# Nanobody substitutions against a Streptomyces YwqJ-related putative deaminase

Target, the putative deaminase: MHNCGVTTAARAEADVASQVRPPKARPAVAEALQLPSGQIYSSPSIRGTPPVLHPIVQDILDAIPTSERGVGHGSCGLAVCVSRALTEGHNPTGSSAAAVIIRGSTDNSMHGFPVGPCNSCVALEDAFDLDFVTAR

Starting nanobody binder, numbered sequentially: EVQLVESGGGLVQAGGSLRLSCAASGFSVKGEIFTWYRQAPGKEREWVAAILGKGKTSYADSVKGRFTISRDNSKNTVYLQMNSLKPEDTAVYYCNVQPPWRPSGGPSYWGQGTQVTVSS

Computed backbone of the complex, before any changes:
Amino acid sequence: MHNCGVTTAARAEADVASQVRPPKARPAVAEALQLPSGQIYSSPSIRGTPPVLHPIVQDILDAIPTSERGVGHGSCGLAVCVSRALTEGHNPTGSSAAAVIIRGSTDNSMHGFPVGPCNSCVALEDAFDLDFVTAR
Amino acid sequence: EVQLVESGGGLVQAGGSLRLSCAASGFSVKGEIFTWYRQAPGKEREWVAAILGKGKTSYADSVKGRFTISRDNSKNTVYLQMNSLKPEDTAVYYCNVQPPWRPSGGPSYWGQGTQVTVSS
């Protein structure tokens, strides 16, 4: 079961990240995770130094074959969100997730547009039975 | 009341095997994330293995291929099968559960620990 709240949270995160300058420092995607309880986490993809992730999340991502790893492997916002939920003692199994595009202006027609999960996000979706919301 | 009780520790020769049990009461183990940690004297607590709600397992590199975490819903118990034990595996082993409650999480629950000693 998903709700529009998770996509709205991802868009709010994207709006904040759209302000980052220079453009090469700006994250490309914002993601959110909503627990079955209703609690929401959000994060842009992490530029620069990869984040320190919860050991369970790190192990799941490490199992992805090198040839299947995308740009930004281990730095997606969903990995950060799931890691935070686990660290705070929550069980993220069955959560909703959403990902949206970040552009340099909130007026850009692609800004906030829903996107599907990357390979890292797919691995987490499978491990935690996440429901990725692809609609408005 | 939520309670976790570890058992199955003991003294074993290097190369031997032990099976640890984490018996839960006050909630069902089905669907919950369980984690084994260990702590050797003078060292920080180290993550060892986890079993996720749908059964996916995860392991620290130091134990991959030697340890297996599993869940038996009928006995409300999580296990850690430890094979090919090494002296470096000597530690107190703790099980931990992420809380089953909704809508918010609370502090995770820990057992009292069980000692594993591997002689060379």

All structures and binding effects here are predictions from modelled interfaces, not measurements.

## Across the binder's three CDR loops

Problem: What does Ile33Ala + Leu52Lys + Gly105Ser, one substitution per CDR, do to the starting binder?

Solution: Computed binding goes down, so the starting binder remains the reference. Its Ile33 and Leu52 both rest against target Phe128, while Gly105 only grazes the target. The variant cannot be placed reliably, but shrinking one hydrophobic side chain and charging the other may spoil this packing.

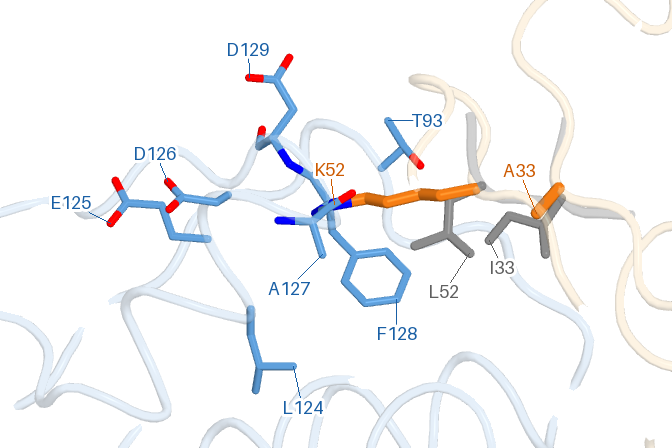
Leu52Lys + Ile33Ala overlaid on the reference pose near target Ala127 and Phe128, with old side chains gray, new ones orange and target residues blue. In every panel, a dashed line is a polar contact in that particular model; the discussion ignores those that don't recur across predictions.

Problem: How does Leu52Trp + Pro103Arg + Gly105Pro fare?

Solution: It is predicted to be deleterious. Binder Leu52, in CDR2, fits against target Ile56, Ala127 and Phe128, and binder Pro103 meets target Ser37. Tryptophan may be too bulky, though there is no dependable model of the variant to check.

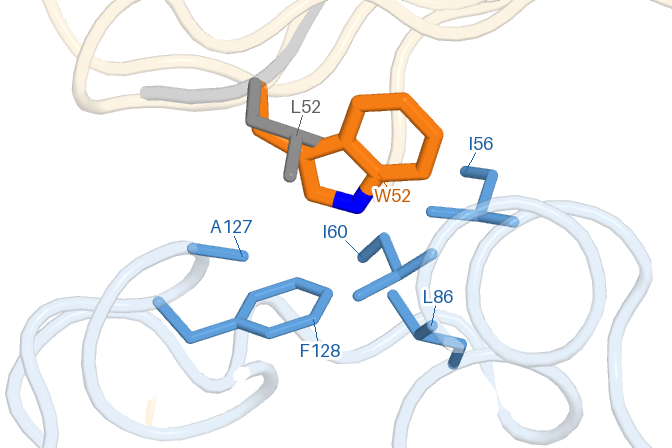
Leu52Trp overlaid on the reference pose near target Ile56, Ala127 and Phe128.

Problem: What is the effect of Gly31Ile + Ile33Lys + Ala50Gly?

Solution: The calculation disfavors it. Binder Ile33 contacts target Asn91 and Phe128, and the binder's Ala50 methyl touches target Ile56. The new contacts are uncertain, but adding charge and removing that methyl plausibly weaken nonpolar packing.

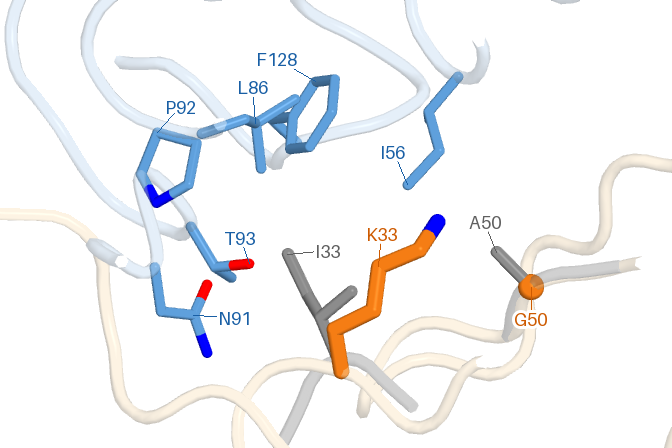
Ile33Lys + Ala50Gly overlaid on the reference pose near target Ile56, Asn91 and Phe128.

Problem: What follows from Gln98Thr + Pro103Ser in CDR3?

Solution: Computed binding falls. Binder Gln98 hydrogen-bonds to the backbone of target Leu86, which the shorter threonine may not reach. The proline's contact with target Ser37 is also at risk, although the variant's placement is unresolved.

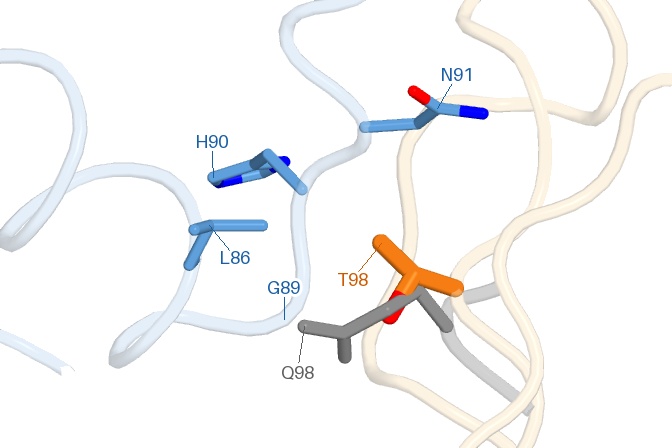
Gln98Thr beside target Leu86 and Gly89.

Problem: How does Lys54Trp + Pro103Asp compare with the reference?

Solution: The pair is predicted to be deleterious. Binder Lys54, in CDR2, lies against target Asp129. No trustworthy arrangement emerges for the variant, so tryptophan's bulk and the new charge near target Ser37 are only possible causes.

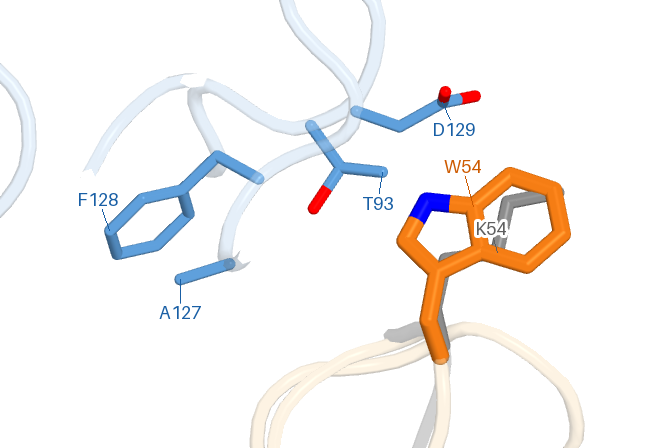
Lys54Trp beside target Ala127, Phe128 and Asp129.

Problem: What happens with Pro99Leu + Trp101Gln in CDR3?

Solution: Computed binding goes up, and this variant becomes the reference. Binder residue 99 only brushes target Gly89 before and after, and neither side chain at 101 holds a steady contact. The contacts do not explain the gain.

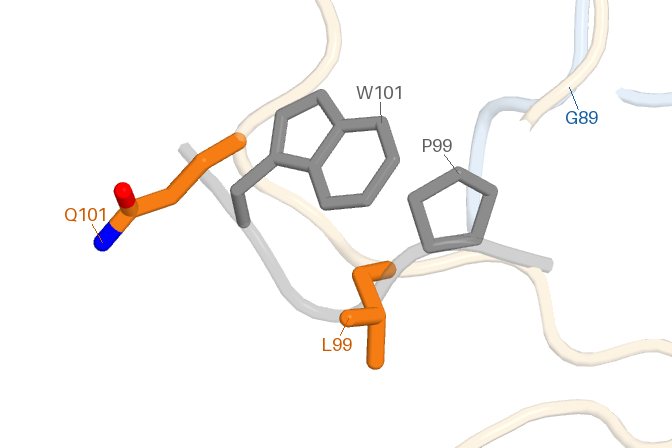
Trp101Gln + Pro99Leu with target Gly89.

## The target's helices and its loop around Asn91

Problem: What does Ser28Thr + Lys56Tyr + Pro107Gly do?

Solution: It is strongly favored by the calculation and becomes the reference. In CDR2, binder Tyr56 keeps lysine's packing against target Ile60 and Ala127 and adds a hydrogen bond to target Asp126. A ring tipped with a hydroxyl plausibly suits this partly nonpolar, partly acidic surface.

Binder Lys54 also gains a salt bridge to target Asp126, while binder Gln98 loses its bond to target Leu86. The new Thr28 and Gly107 make no lasting contact but could alter loop shape, so tyrosine cannot take sole credit.

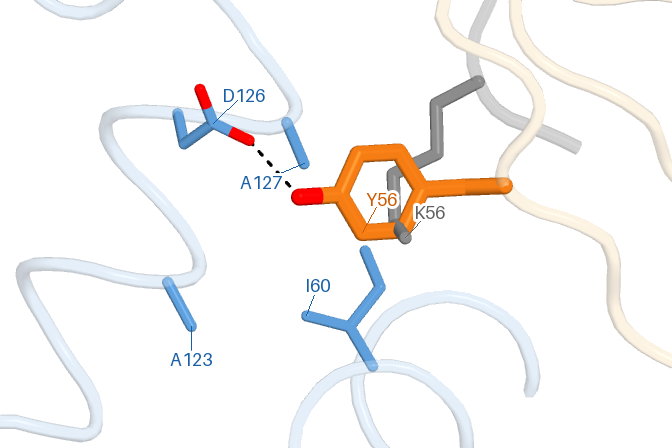
Lys56Tyr beside target Ile60, Asp126 and Ala127.

Problem: What is the result of Ser58Ala + Arg102Ser?

Solution: It is predicted to be neutral, and the reference stays. In CDR2, alanine gives up serine's hydrogen bonds to target Asp59 and the target Pro55 backbone but preserves its packing. In CDR3, serine loosens arginine's contact with target Pro36. These interactions seem dispensable here, unless opposing effects cancel.

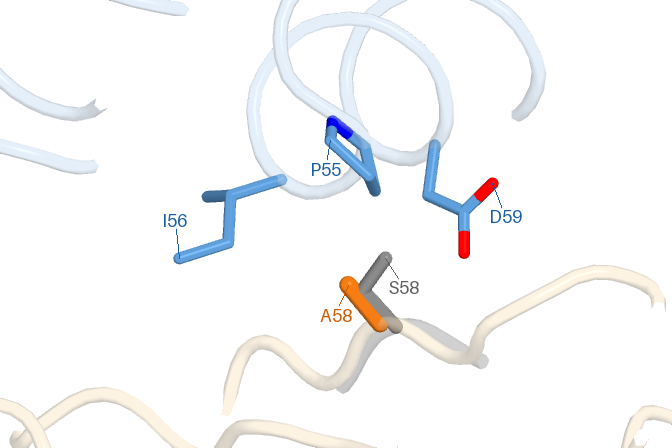
Ser58Ala beside target Pro55, Ile56 and Asp59.

Problem: And Gly31Asn + Ser58Ala + Arg102Ser?

Solution: Computed binding goes down. Only Gly31Asn, in CDR1, distinguishes this from the previous variant, which implicates it in this background. Binder Asn31 touches target Thr93 but loses glycine's backbone hydrogen bond to it, and binder Gln101 lets go of target Leu35 and Ser37. The added side chain may displace the neighboring loops.

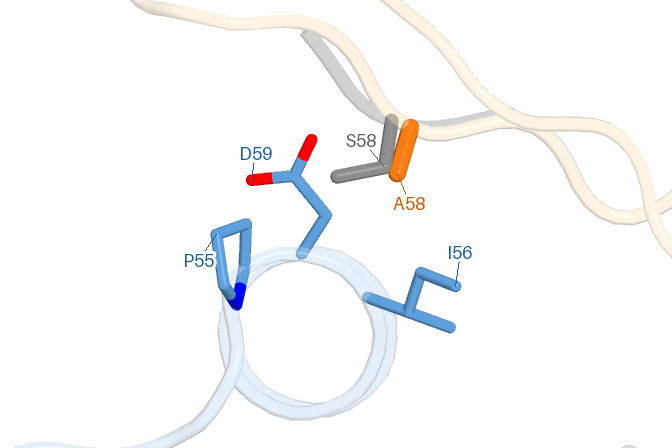
Ser58Ala with target Pro55, Ile56 and Asp59.

Problem: How does Ser58Ala + Gln98Leu + Pro100Asp fare?

Solution: It is predicted to be beneficial and becomes the reference. Binder Leu98 trades glutamine's hydrogen bond to the target Gly89 backbone for packing against target Gly89 and Asn91, keeping its own backbone bond to the latter. Binder Asp100 only skims this loop, Ala58 again sheds serine's hydrogen bonds, and Ile33 gains contact with target Phe128. Better packing may outweigh the lost polar interactions, though no substitution is isolated.

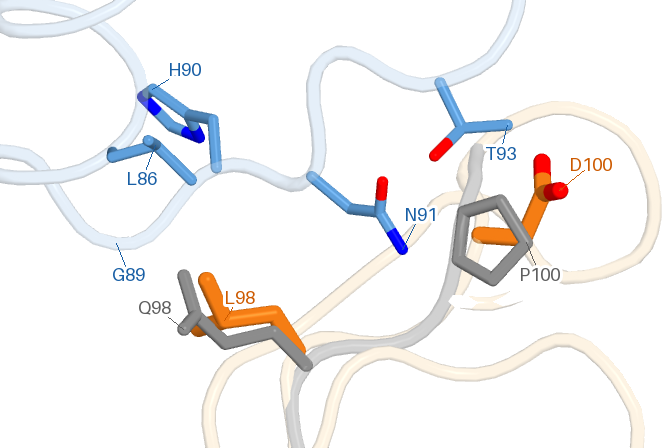
Gln98Leu + Pro100Asp beside target Gly89, Asn91 and Thr93.

Problem: What comes of Leu98Ile + Gly107Asp + Ser108Tyr in CDR3?

Solution: Computed binding drops sharply. Binder Ile98 still lies against the loop but loses the backbone hydrogen bond to target Asn91, perhaps because it branches closer to the main chain. Binder Gln101 also releases target Leu35 and Ser37. A new bond from binder Tyr108 to the target Leu86 backbone apparently cannot compensate.

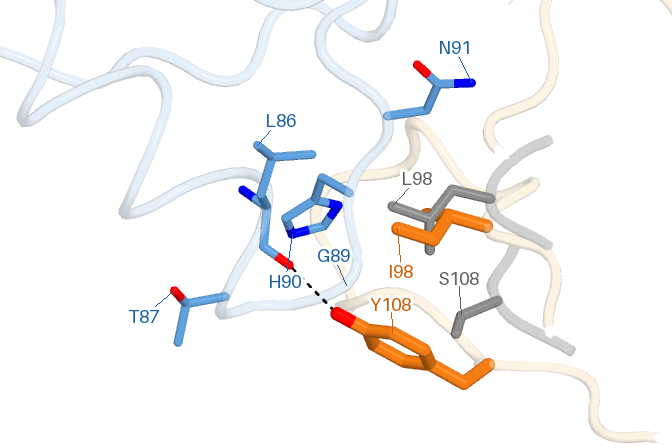
Leu98Ile + Ser108Tyr beside target Leu86, Gly89 and Asn91.

Problem: What is the effect of Ile33Leu + Lys54Met + Thr57Arg?

Solution: The calculation favors it, making it the reference. Binder Met54 exchanges lysine's hydrogen bond to the target Asp126 backbone for packing against target Ala127 and Asp129, where a flexible, uncharged chain may settle well. Binder Leu33 keeps target Asn91 but loses target Phe128, and binder Arg57, like threonine, hardly reaches target Asp59. Their contributions cannot be separated.

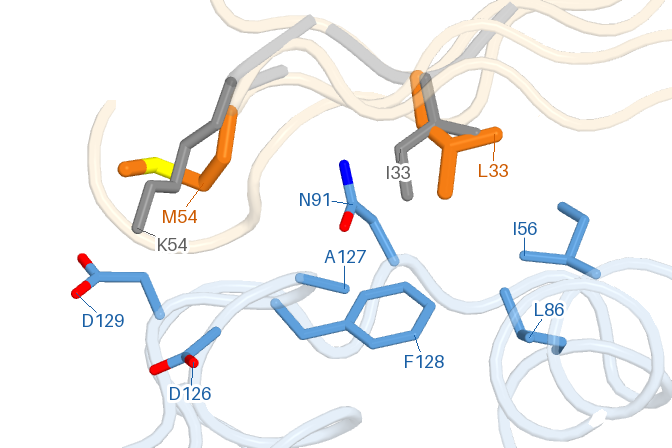
Ile33Leu + Lys54Met beside target Asn91, Ala127 and Asp129.

## The target's surfaces around Pro36, Phe128 and Gly89

Problem: What does Leu99Met + Gln101Ile + Arg102Asn do in CDR3?

Solution: It is predicted to be strongly deleterious. In the reference, binder Gln101 lies against target Leu35 and Pro36 and hydrogen-bonds to the target Ser37 backbone. Binder Arg102 now contacts target Pro36, Thr93 and Gly94 and forms a salt bridge with target Asp129. Neither replacement holds onto the target, probably for lack of reach and suitable polar groups. Arg102 had no such bridge when it was replaced in the neutral variant.

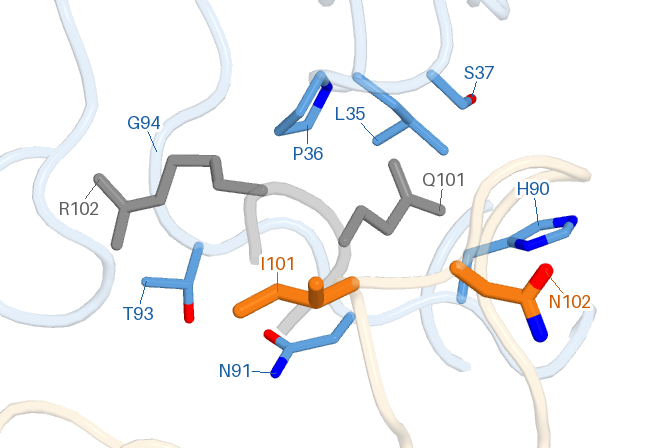
Gln101Ile + Arg102Asn beside target Leu35, Pro36, Ser37 and Thr93.

Problem: How does Leu52Met + Met54Trp + Asp100Ser compare?

Solution: Computed binding goes down steeply. Yet binder Met52 keeps leucine's partners, Trp54 hydrogen-bonds to target Asp129, and the new Ser100 meets target Asn91, so local contacts explain little. The cost may lie elsewhere: binder Tyr56 loses the hydrogen bonds it now makes to target Asp59, and binder Gln101 leaves target Leu35.

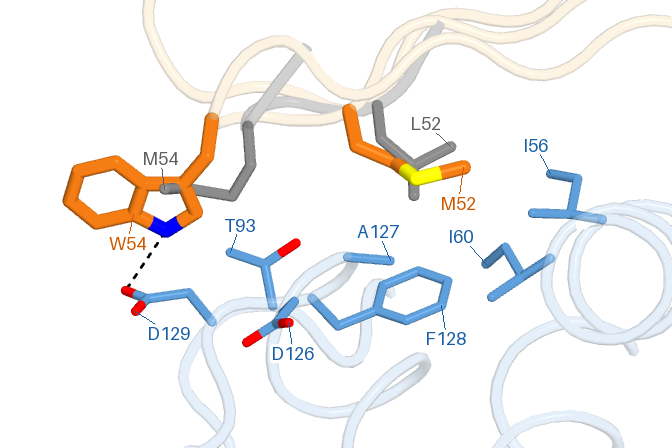
Leu52Met + Met54Trp beside target Ile56, Phe128 and Asp129.

Problem: What follows from Leu52Tyr + Leu99Tyr + Gln101Thr?

Solution: The calculation strongly disfavors it. Tyrosine may crowd leucine's place against target Ile56, Ala127 and Phe128, and threonine may fall short of target Ser37. Both ideas are tentative because the variant cannot be positioned with confidence.

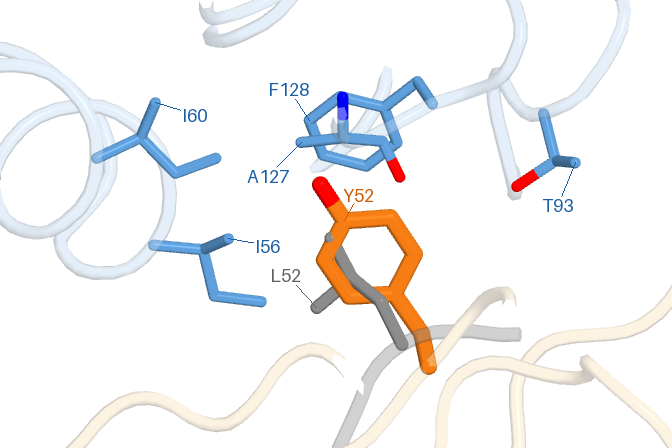
Leu52Tyr overlaid on the reference pose near target Ile56, Ala127 and Phe128.

Problem: What happens with Leu52Ala + Leu99Asn + Asp100Arg?

Solution: It is predicted to be highly deleterious. Binder Ala52 loses target Ile56 and scarcely reaches target Ala127 and Phe128, probably leaving this hydrophobic patch underfilled. The CDR3 changes may contribute, as binder Arg100 settles against target Thr93 while binder Arg102 leaves target Pro36.

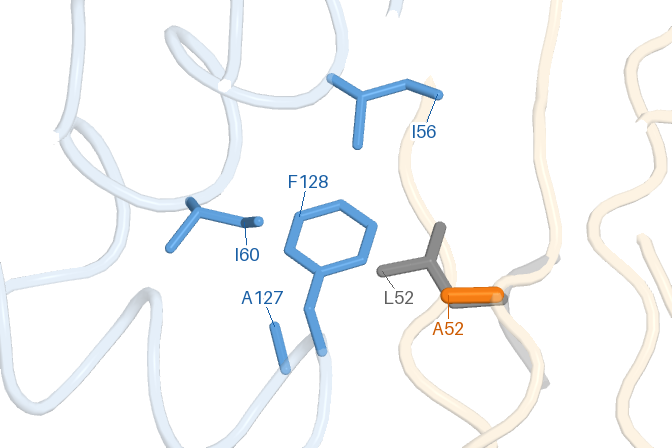
Leu52Ala beside target Ile56, Ala127 and Phe128.

Problem: What is the result of Tyr59Val + Leu98Lys + Asp100Val?

Solution: Computed binding falls greatly. Binder Tyr59 and Asp100 make only glancing contacts, whereas Leu98 sits against target Gly89 and Asn91. A charge there may be costly, but the variant's geometry is too uncertain to tell.

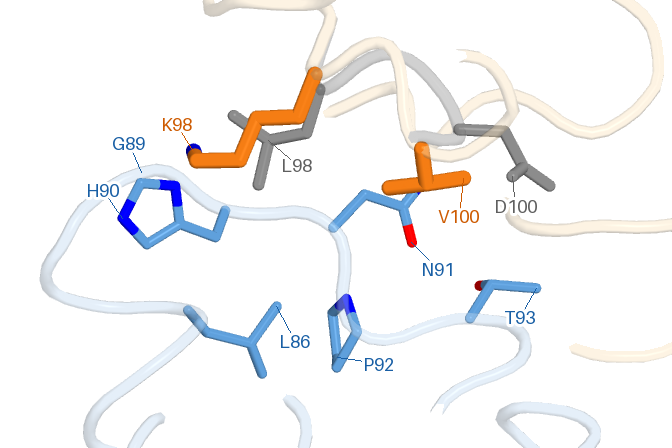
Leu98Lys + Asp100Val overlaid on the reference pose near target Gly89, Asn91 and Thr93.

## The whole interface

The best design carries Ser28Thr + Ile33Leu + Lys54Met + Lys56Tyr + Thr57Arg + Ser58Ala + Gln98Leu + Pro99Leu + Pro100Asp + Trp101Gln + Pro107Gly. It is predicted to bind far better than the start, with a confidently modelled interface.

Its sequence: EVQLVESGGGLVQAGGSLRLSCAASGFTVKGELFTWYRQAPGKEREWVAAILGMGYRAYADSVKGRFTISRDNSKNTVYLQMNSLKPEDTAVYYCNVLLDQRPSGGGSYWGQGTQVTVSS

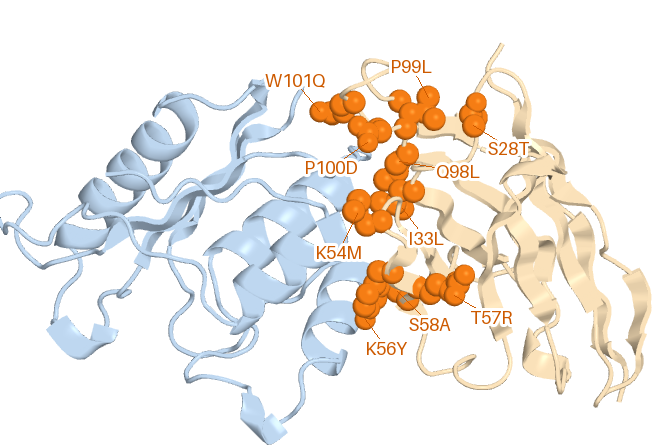
The final complex, with the target pale blue, the binder pale orange and side chains that differ from the start as orange spheres.

The predictions favor nonpolar cover for target Ile56, Ala127 and Phe128, supplied by binder Trp47, Ala50, Leu52 and a flexible Met54. Beside this patch, target Asp59 takes hydrogen bonds from binder Tyr56 and a salt bridge from framework Lys64, while alanine suffices at binder position 58.

Against the target's Asn91 loop, they favor binder Leu33 and Leu98, with glycine retained at 31. Near target Pro36, they favor long polar side chains: binder Gln101 to reach the target backbone and Arg102 to pair with target Asp129.

They disfavor variants that replace binder Leu52, put tryptophan at 54, put lysine at 33 or 98, use threonine or isoleucine at 98, or shorten Gln101. These substitutions all came with others, so their individual costs remain inferences.